Substitutions in a nanobody directed at a Nocardia Rieske iron-sulfur subunit

The target is the Rieske iron-sulfur subunit of the cytochrome bc1 complex from Nocardia. The site consists mainly of strands and their adjoining loops, with a short helical segment alongside.

Target sequence: MSSHLPAPSRRVLLGTAGALAAGAATGCGSGQASDDRSAEPFTVNMADIPVGGGTVFPERATVVTQPQPGQFRAFSAICPHRGCAVTTVDDDAIICPCHGSRFRTSDGAVTNGPAEQPLEPRTITATATELRIS

Starting binder, a 119-residue nanobody (VHH): EVQLVESGGGLVQAGGSLRLSCAASGFTVSNVLMGWYRQAPGKQRVVVASINSDGKTDYPDSVKGRFTISRDNAKNTVYLQMNSLKPEDTAVYYCAKFDRGVYYAGIHWGQGTQVTVSS

In silico complex, binder last:
Amino acid sequence: MSSHLPAPSRRVLLGTAGALAAGAATGCGSGQASDDRSAEPFTVNMADIPVGGGTVFPERATVVTQPQPGQFRAFSAICPHRGCAVTTVDDDAIICPCHGSRFRTSDGAVTNGPAEQPLEPRTITATATELRIS
Amino acid sequence: EVQLVESGGGLVQAGGSLRLSCAASGFTVSNVLMGWYRQAPGKQRVVVASINSDGKTDYPDSVKGRFTISRDNAKNTVYLQMNSLKPEDTAVYYCAKFDRGVYYAGIHWGQGTQVTVSS
């Protein structure tokens, strides 16, 4: 039995990107890992996370994924290769634009180099409507 | 193995009442966040009630005062009492169990039970 949640993943991603256009991470070498906002806990709506994909929150240096309906993970958006920020999630791939590294949405594992280490996981918990990342 | 089996759905007239049950196995319902969700055709699945391990309940405004979530720990069962039903409450209702992990948040869904409210 599929527990697939029909999510407006494309609208959620577009809306999030639009709202955070000024805060879009521009490169792995920017030093965003030490941004004081990135360490603070924050919440996001589950509806903002596309099923089969994810949403990048550049101001928080975090990507939140939902590889299967109702299955959520969070990772640092900081690419371990050279510290570039990941910028997009396309299907099952979290994409760092600087040198083309790709990471799997389910566990942050490298699927395409030059990165050799996975994205750092972040603590995630759920309420009935929200996810808290800390 | 986690299983959630919903029952108690059916056809009911507007203004009527219905009680849904979610029989759980493979875990203890009082140890986790449990919820009821509903999905109307062509719509997103949305929460209508939740109960946490401490017994604190929460409801969206659209059902507050009409719907009550409860549990019977001896039967490992969660209930949704639905009163003053409206045609807008017509949906498939799903029981939900929330997993806890450090780096993972998950929802286990039941198969769903249809509720149809006639005008």

Residues are numbered sequentially along each chain, not by an antibody scheme. Nothing was measured; all structures and outcomes are computed predictions. Each step modifies the template, meaning the best design so far.

Step 1 makes Y103G+A105G+G106Q in the binder's CDR3. Tyr103 rests against target Pro121, Arg122 and Thr123. Ala105 shares a backbone hydrogen bond with target Phe72 and contacts Ile124 and Thr125, while Gly106 grazes target Gly70 and Gln71. The main finding is that the set greatly weakens the predicted interaction. No reliable bound arrangement emerges. Two new glycines may cost packing and loosen the loop, but the individual effects cannot be separated.

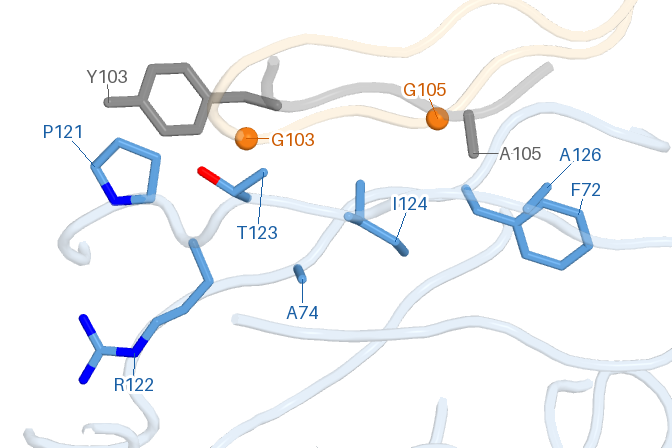
A105G and Y103G, with old side chains in gray, new ones in orange, and target residues including Phe72, Pro121, Arg122 and Thr123 in blue. Throughout, dashed lines are the polar contacts of just the one model drawn; the description keeps to bonds found in a majority of the models.

Step 2 is L33I, in CDR1, where the leucine lies against target Thr127. If we introduce it, we can expect much looser binding. The variant cannot be placed with confidence. Since the two residues are equally large and both hydrophobic, side-chain shape probably matters here.

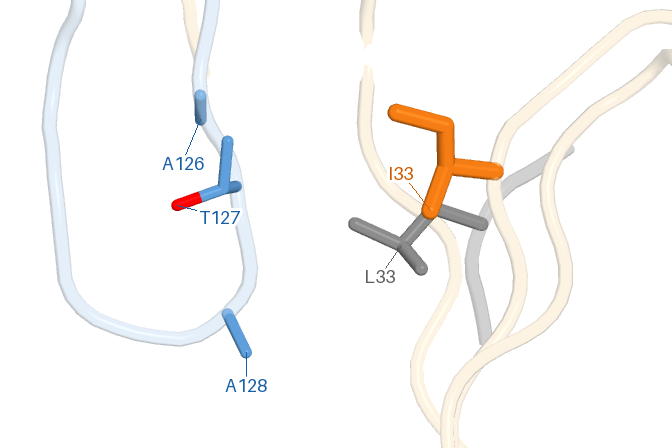
L33I beside target Ala126, Thr127 and Ala128.

Step 3, Y104I, replaces a CDR3 tyrosine that hydrogen-bonds to target Gln71 and leans on both Gln71 and Arg73. With isoleucine installed, the binder is predicted to be far inferior. Its contacts are unresolved, but a branched aliphatic group may be a poor replacement for a flat ring against these long polar side chains.

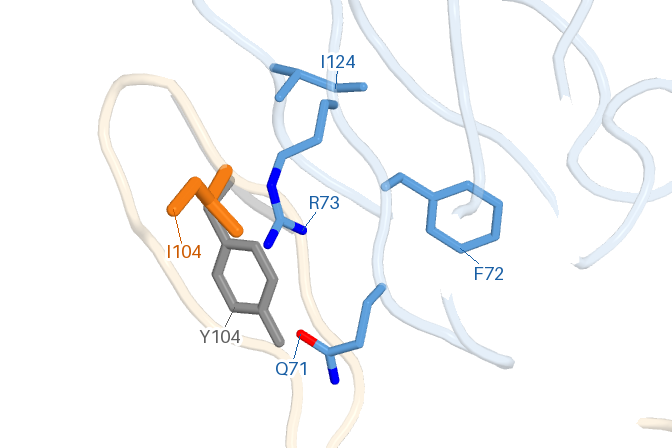
Y104I with target Gln71, Phe72, Arg73 and Ile124.

Step 4, Y103L+Y104R+A105I, changes the tyrosine lying along target Pro121 to Thr123, the tyrosine on target Gln71 and Arg73, and the alanine bonded to target Phe72. The computed outcome is a binder much looser than the template. No dependable pose is found. Repulsion from target Arg73 and crowding at binder position 105 are both plausible.

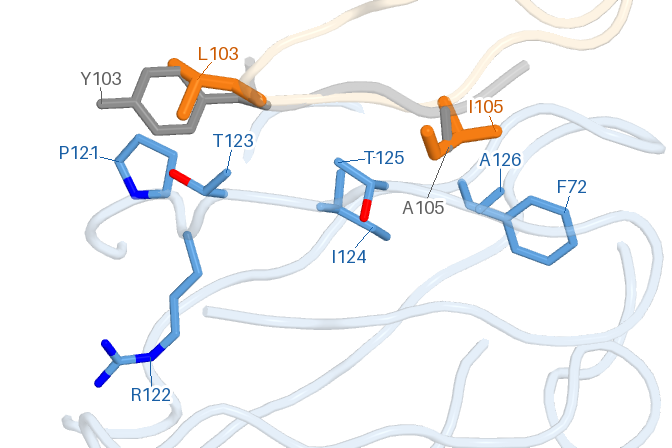
A105I and Y103L near target Phe72 and Pro121 to Ala126.

Step 5 combines V102K+Y103E+A105I. Val102, in CDR3, makes a backbone hydrogen bond with target Ile124, while Tyr103 and Ala105 together cover target Pro121 to Thr125. The point to note is that the combination weakens the modelled interaction. The loss is smaller than in step 4, which shares A105I, but with the placement uncertain, contacts cannot explain the difference.

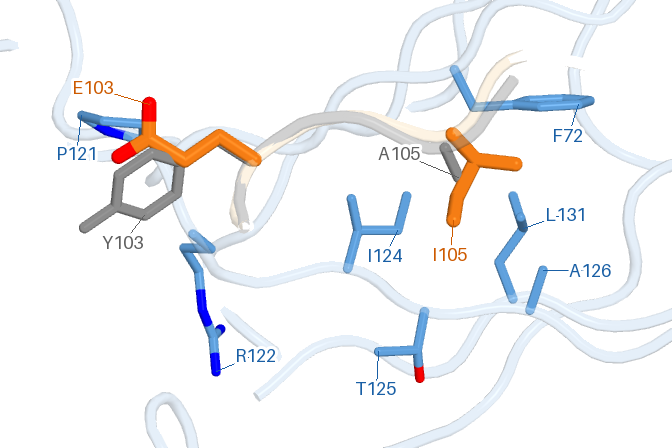
A105I and Y103E with target residues including Phe72, Arg122, Ile124 and Leu131.

Step 6 is L33R+Y103R+I107R. Leu33 meets target Thr127, and Tyr103 meets target Pro121 to Thr123. Ile107, in CDR3, sits against target Met46 and Gly70, and its backbone hydrogen-bonds to Gly70 and Gln71. If we introduce the three arginines, predicted binding becomes much looser. No clear interface remains, perhaps because long charged chains suit these packing positions poorly, particularly beside target Arg122.

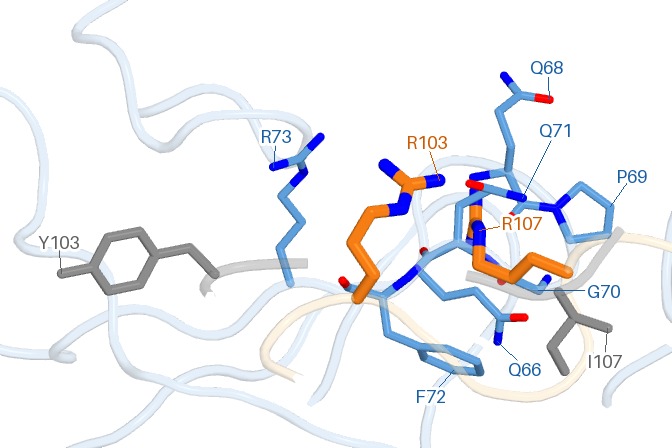
Y103R and I107R, laid onto the earlier design's pose, with target Gln66 and Gln68 to Arg73.

Step 7, F98H, alters the CDR3 phenylalanine that covers target Ala126, Thr127 and Ala128. With histidine in place, the design is computed to be a far poorer binder. Its position on the target is undetermined. This patch of small, methyl-bearing residues probably prefers a nonpolar ring to a polar one.

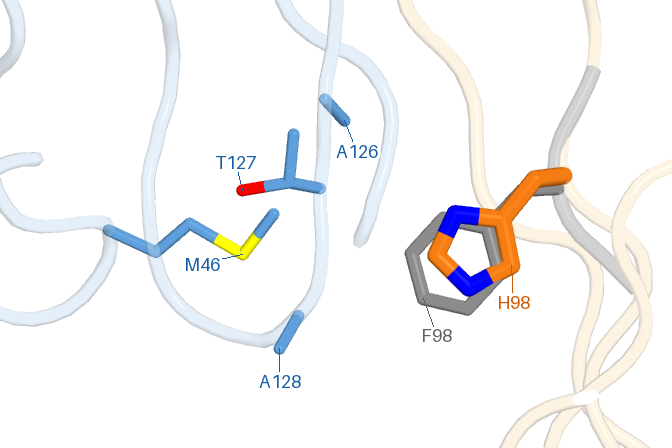
F98H with target Met46, Ala126, Thr127 and Ala128.

Step 8 makes S50R+F98R+Y104L. Ser50, in CDR2, only brushes target Ala128, whereas Phe98 covers target Ala126 to Ala128 and Tyr104 engages target Gln71 and Arg73. The predicted result is binding far looser than the template's. No new contacts can be assigned. Losing both rings is a likely cause, as each position was sensitive when changed alone.

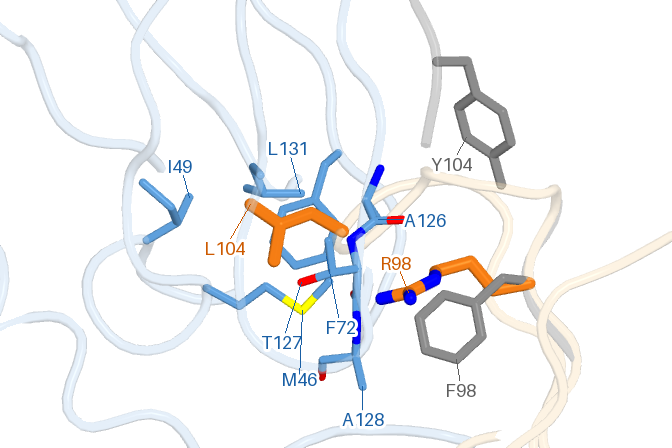
Y104L and F98R, superposed on the earlier design's pose, near target Met46, Phe72 and Ala126 to Ala128.

Step 9, L33F+F98L+A105S, swaps the leucine and phenylalanine that share target Thr127 and adds a hydroxyl to the alanine beside target Ile124 and Thr125. Together, these substitutions sharply weaken the predicted interaction. The complex is poorly defined. The two hydrophobic residues may not be interchangeable, although the serine could equally be responsible.

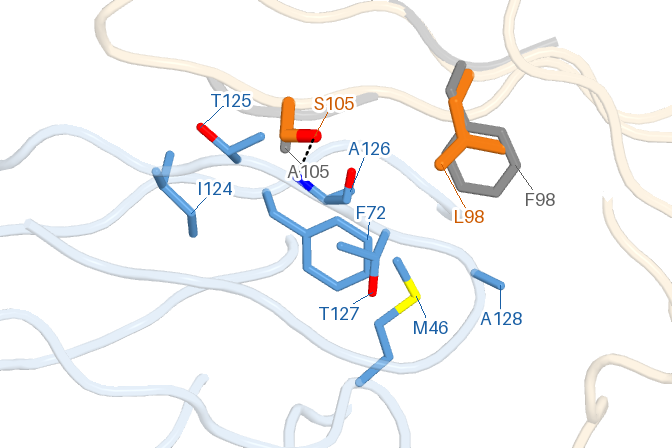
A105S and F98L with target Met46, Phe72 and Ile124 to Ala128.

Step 10 is A105L alone, at the alanine that pairs with the backbone of target Phe72 and touches Ile124 and Thr125. If we make this substitution, much weaker binding is expected. No trustworthy pose results. Where the two backbones approach so closely, there is probably little room beyond a methyl group.

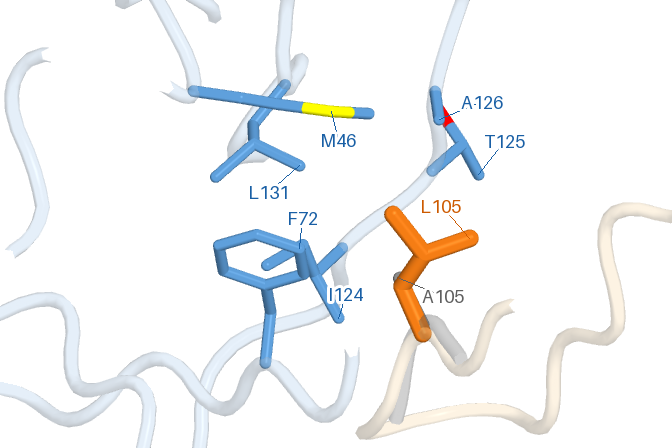
A105L among target residues including Phe72, Ile124, Thr125 and Leu131.

Step 11, Y104H, returns to the tyrosine on target Gln71 and Arg73. With histidine installed, the binder is predicted to be inferior, though less severely than with isoleucine. The new contacts are again uncertain. A smaller aromatic ring may preserve part of what tyrosine provides.

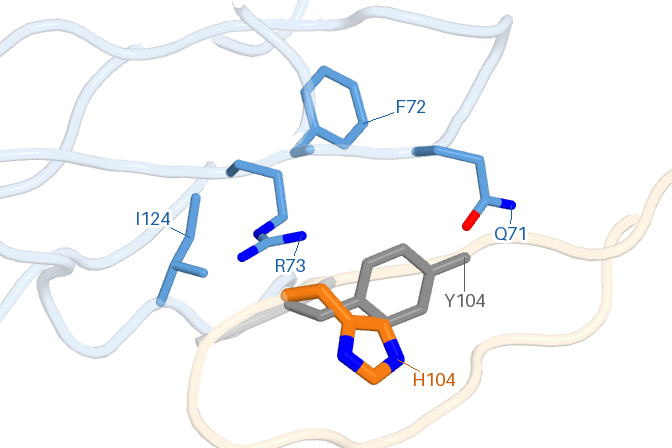
Y104H beside target Gln71, Phe72, Arg73 and Ile124.

Step 12 combines S53D+Y103L+I107V. Ser53, in CDR2, has no persistent partner, while Tyr103 lies along target Pro121 to Thr123 and Ile107 reaches target Met46 and Gly70. The modelled outcome is a binder much looser than the template, with no settled placement. Trimming two packing side chains may explain this, though an effect of the aspartate cannot be excluded. The starting design is still the template.

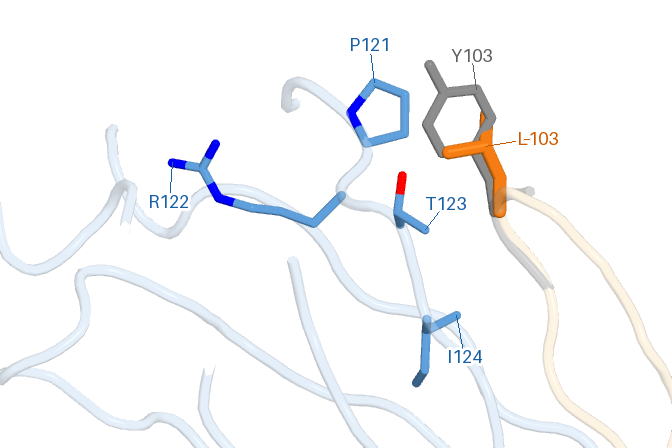
Y103L with target Pro121, Arg122, Thr123 and Ile124.

Step 13, G106N, gives a side chain to the glycine that skims target Gly70 and Gln71. The finding here is that it strengthens the predicted interaction. Asn106 settles against target Gln71 and hydrogen-bonds to Arg73. Meanwhile, binder Tyr104 loses both its hydrogen bond and its packing with target Gln71, and Ala105 loses contact with target Ile124. The new contacts appear to outweigh these losses, plausibly because a short neutral amide can accept a hydrogen bond from arginine without adding much bulk. G106N is carried forward in the template.

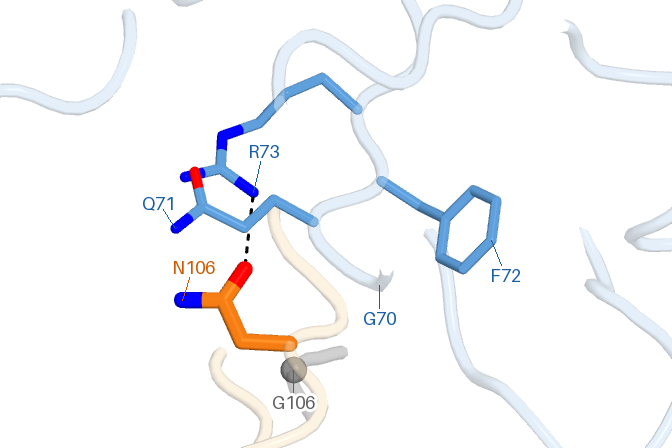
G106N, with the old binder laid onto the new pose, beside target Gly70, Gln71, Phe72 and Arg73.

Step 14 adds F98Y+G101R+V102I to this template. Phe98 now contacts target Thr127 and Ala128. Gly101, also in CDR3, lightly touches target Ile124, the backbone partner of Val102. If we introduce the set, computed binding is much looser. The interface cannot be reliably described. A hydroxyl at position 98 might be unwelcome on a largely nonpolar patch, or losing the glycine might distort the loop.

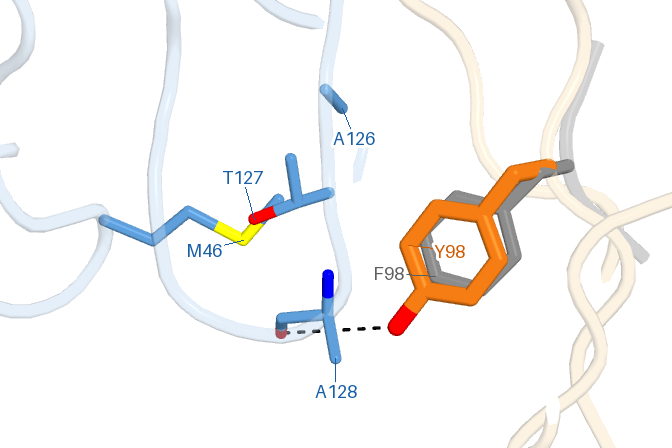
F98Y near target Met46, Ala126, Thr127 and Ala128.

Step 15 is S50D+Y104E+I107S. In the template, Ser50 grazes target Ala128, Tyr104 rests on target Arg73, and Ile107 both touches target Gly70 and shares a backbone hydrogen bond with it. With these substitutions installed, the binder is expected to be far inferior. No convincing pose is obtained. Any attraction between the glutamate and target Arg73 seems insufficient to offset the other changes, including the lost ring and hydrophobic side chain.

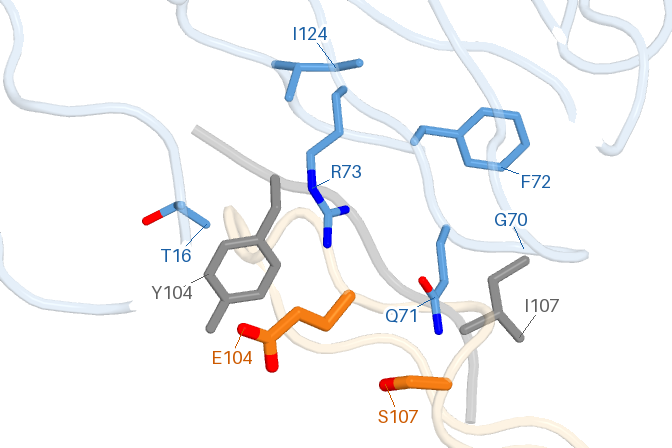
Y104E and I107S, placed on the earlier design's pose, with target residues including Gly70 to Arg73.

Step 16, F98L+Y104H+A105Y, changes the phenylalanine on target Thr127 and Ala128, the tyrosine on target Arg73, and the alanine that bonds to target Phe72 and touches Thr125. The prediction is a binder much looser than the template. Its contacts are indeterminate, but the result fits the earlier single substitutions, which suggest keeping both original rings and avoiding bulk at position 105.

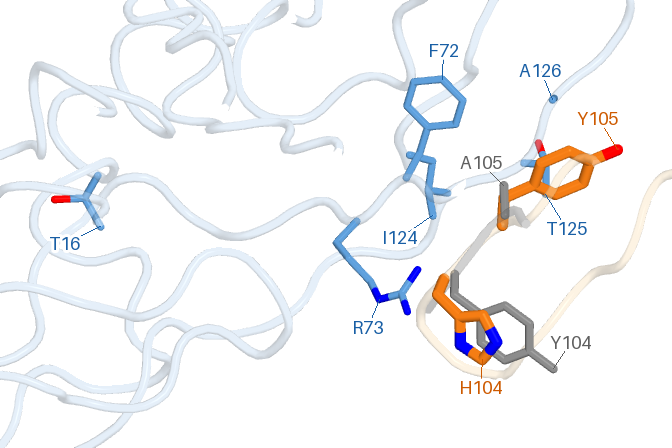
A105Y and Y104H near target Phe72, Arg73 and Ile124 to Ala126.

Step 17, I107H, replaces the isoleucine that lies against target Gly70 and pairs with its backbone. On its own, this substitution greatly weakens the modelled interaction. The bound geometry is unclear. Histidine could in principle make the same backbone bond, so the shape or hydrophobicity of isoleucine probably helps hold this end of CDR3 in place.

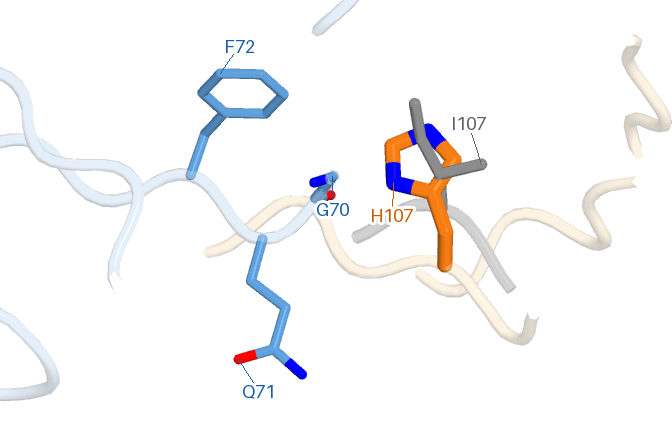
I107H with target Gly70, Gln71 and Phe72.

Step 18 makes N31S+R100L+V102P. Asn31, in CDR1, has no lasting target contact. In CDR3, Arg100 brushes target Thr125, and Val102 bonds to the backbone of target Ile124. If we introduce all three, we can expect much tighter binding. Ser31 still has no regular partner, Leu100 only skims target Thr125 and Ala126, and Pro102 keeps the backbone bond, so the contacts do not explain the gain. Proline can still accept a hydrogen bond through its carbonyl and may stiffen the loop in its bound shape, while leucine removes a charge from the edge of the interface. None of the three was tested alone, and all are carried forward.

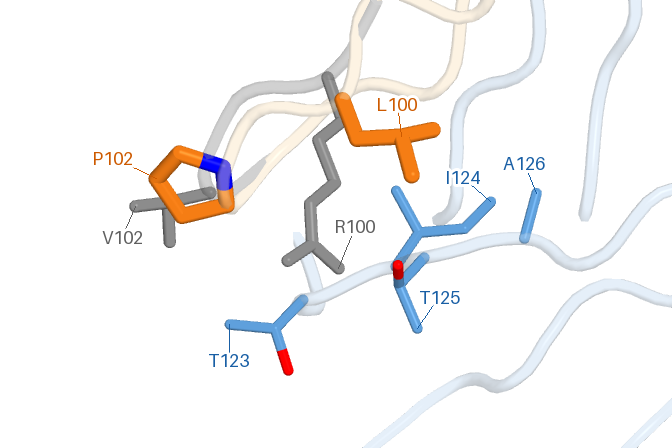
V102P and R100L beside target Thr123, Ile124, Thr125 and Ala126.

The best design overall carries N31S+R100L+V102P+G106N. It is predicted to bind far better than the starting nanobody, and its interface is modelled with confidence.

Final sequence: EVQLVESGGGLVQAGGSLRLSCAASGFTVSSVLMGWYRQAPGKQRVVVASINSDGKTDYPDSVKGRFTISRDNAKNTVYLQMNSLKPEDTAVYYCAKFDLGPYYANIHWGQGTQVTVSS

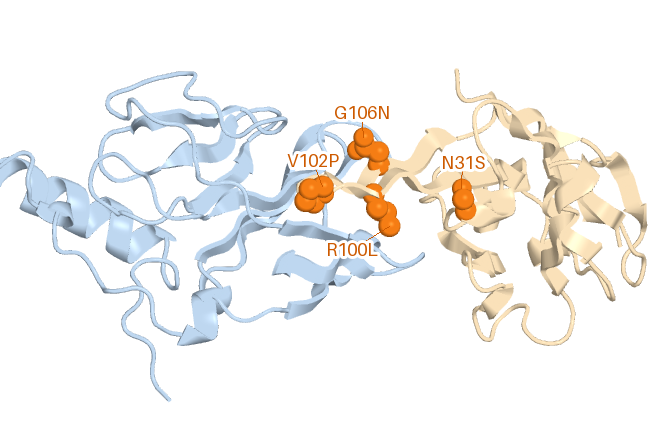
The whole final complex, with the target pale blue, the binder pale orange, and side chains that differ from the start as orange spheres.

For this target, the predictions favor a CDR3 anchored by backbone hydrogen bonds, from binder positions 102, 105 and 107 to target Ile124, Phe72 and Gly70 respectively. Around these bonds they favor a small alanine at 105, a branched hydrophobic isoleucine at 107, a tyrosine ring at 104 against target Arg73, and an asparagine at 106 engaging target Gln71 and Arg73. Proline at 102 is favored in company with Leu100 and Ser31. Binder Tyr103 covers target Pro121 to Thr123 and appears worth keeping, although it was only changed in combinations. At target Ala126 to Ala128, the preference is for the binder's nonpolar Phe98 and Leu33. Framework Val47 also packs against target Ala128, and framework Tyr37 hydrogen-bonds to its backbone, but neither was varied.

The predictions disfavor bulk at binder position 105, a polar histidine at 98 or 107, replacement of the tyrosine at 104, and even the conservative change to isoleucine at 33. Every combination that introduced charged residues also fared worse, though charge was never isolated as the cause. Both predicted gains kept the main packing side chains and instead changed positions with little or no side-chain contact.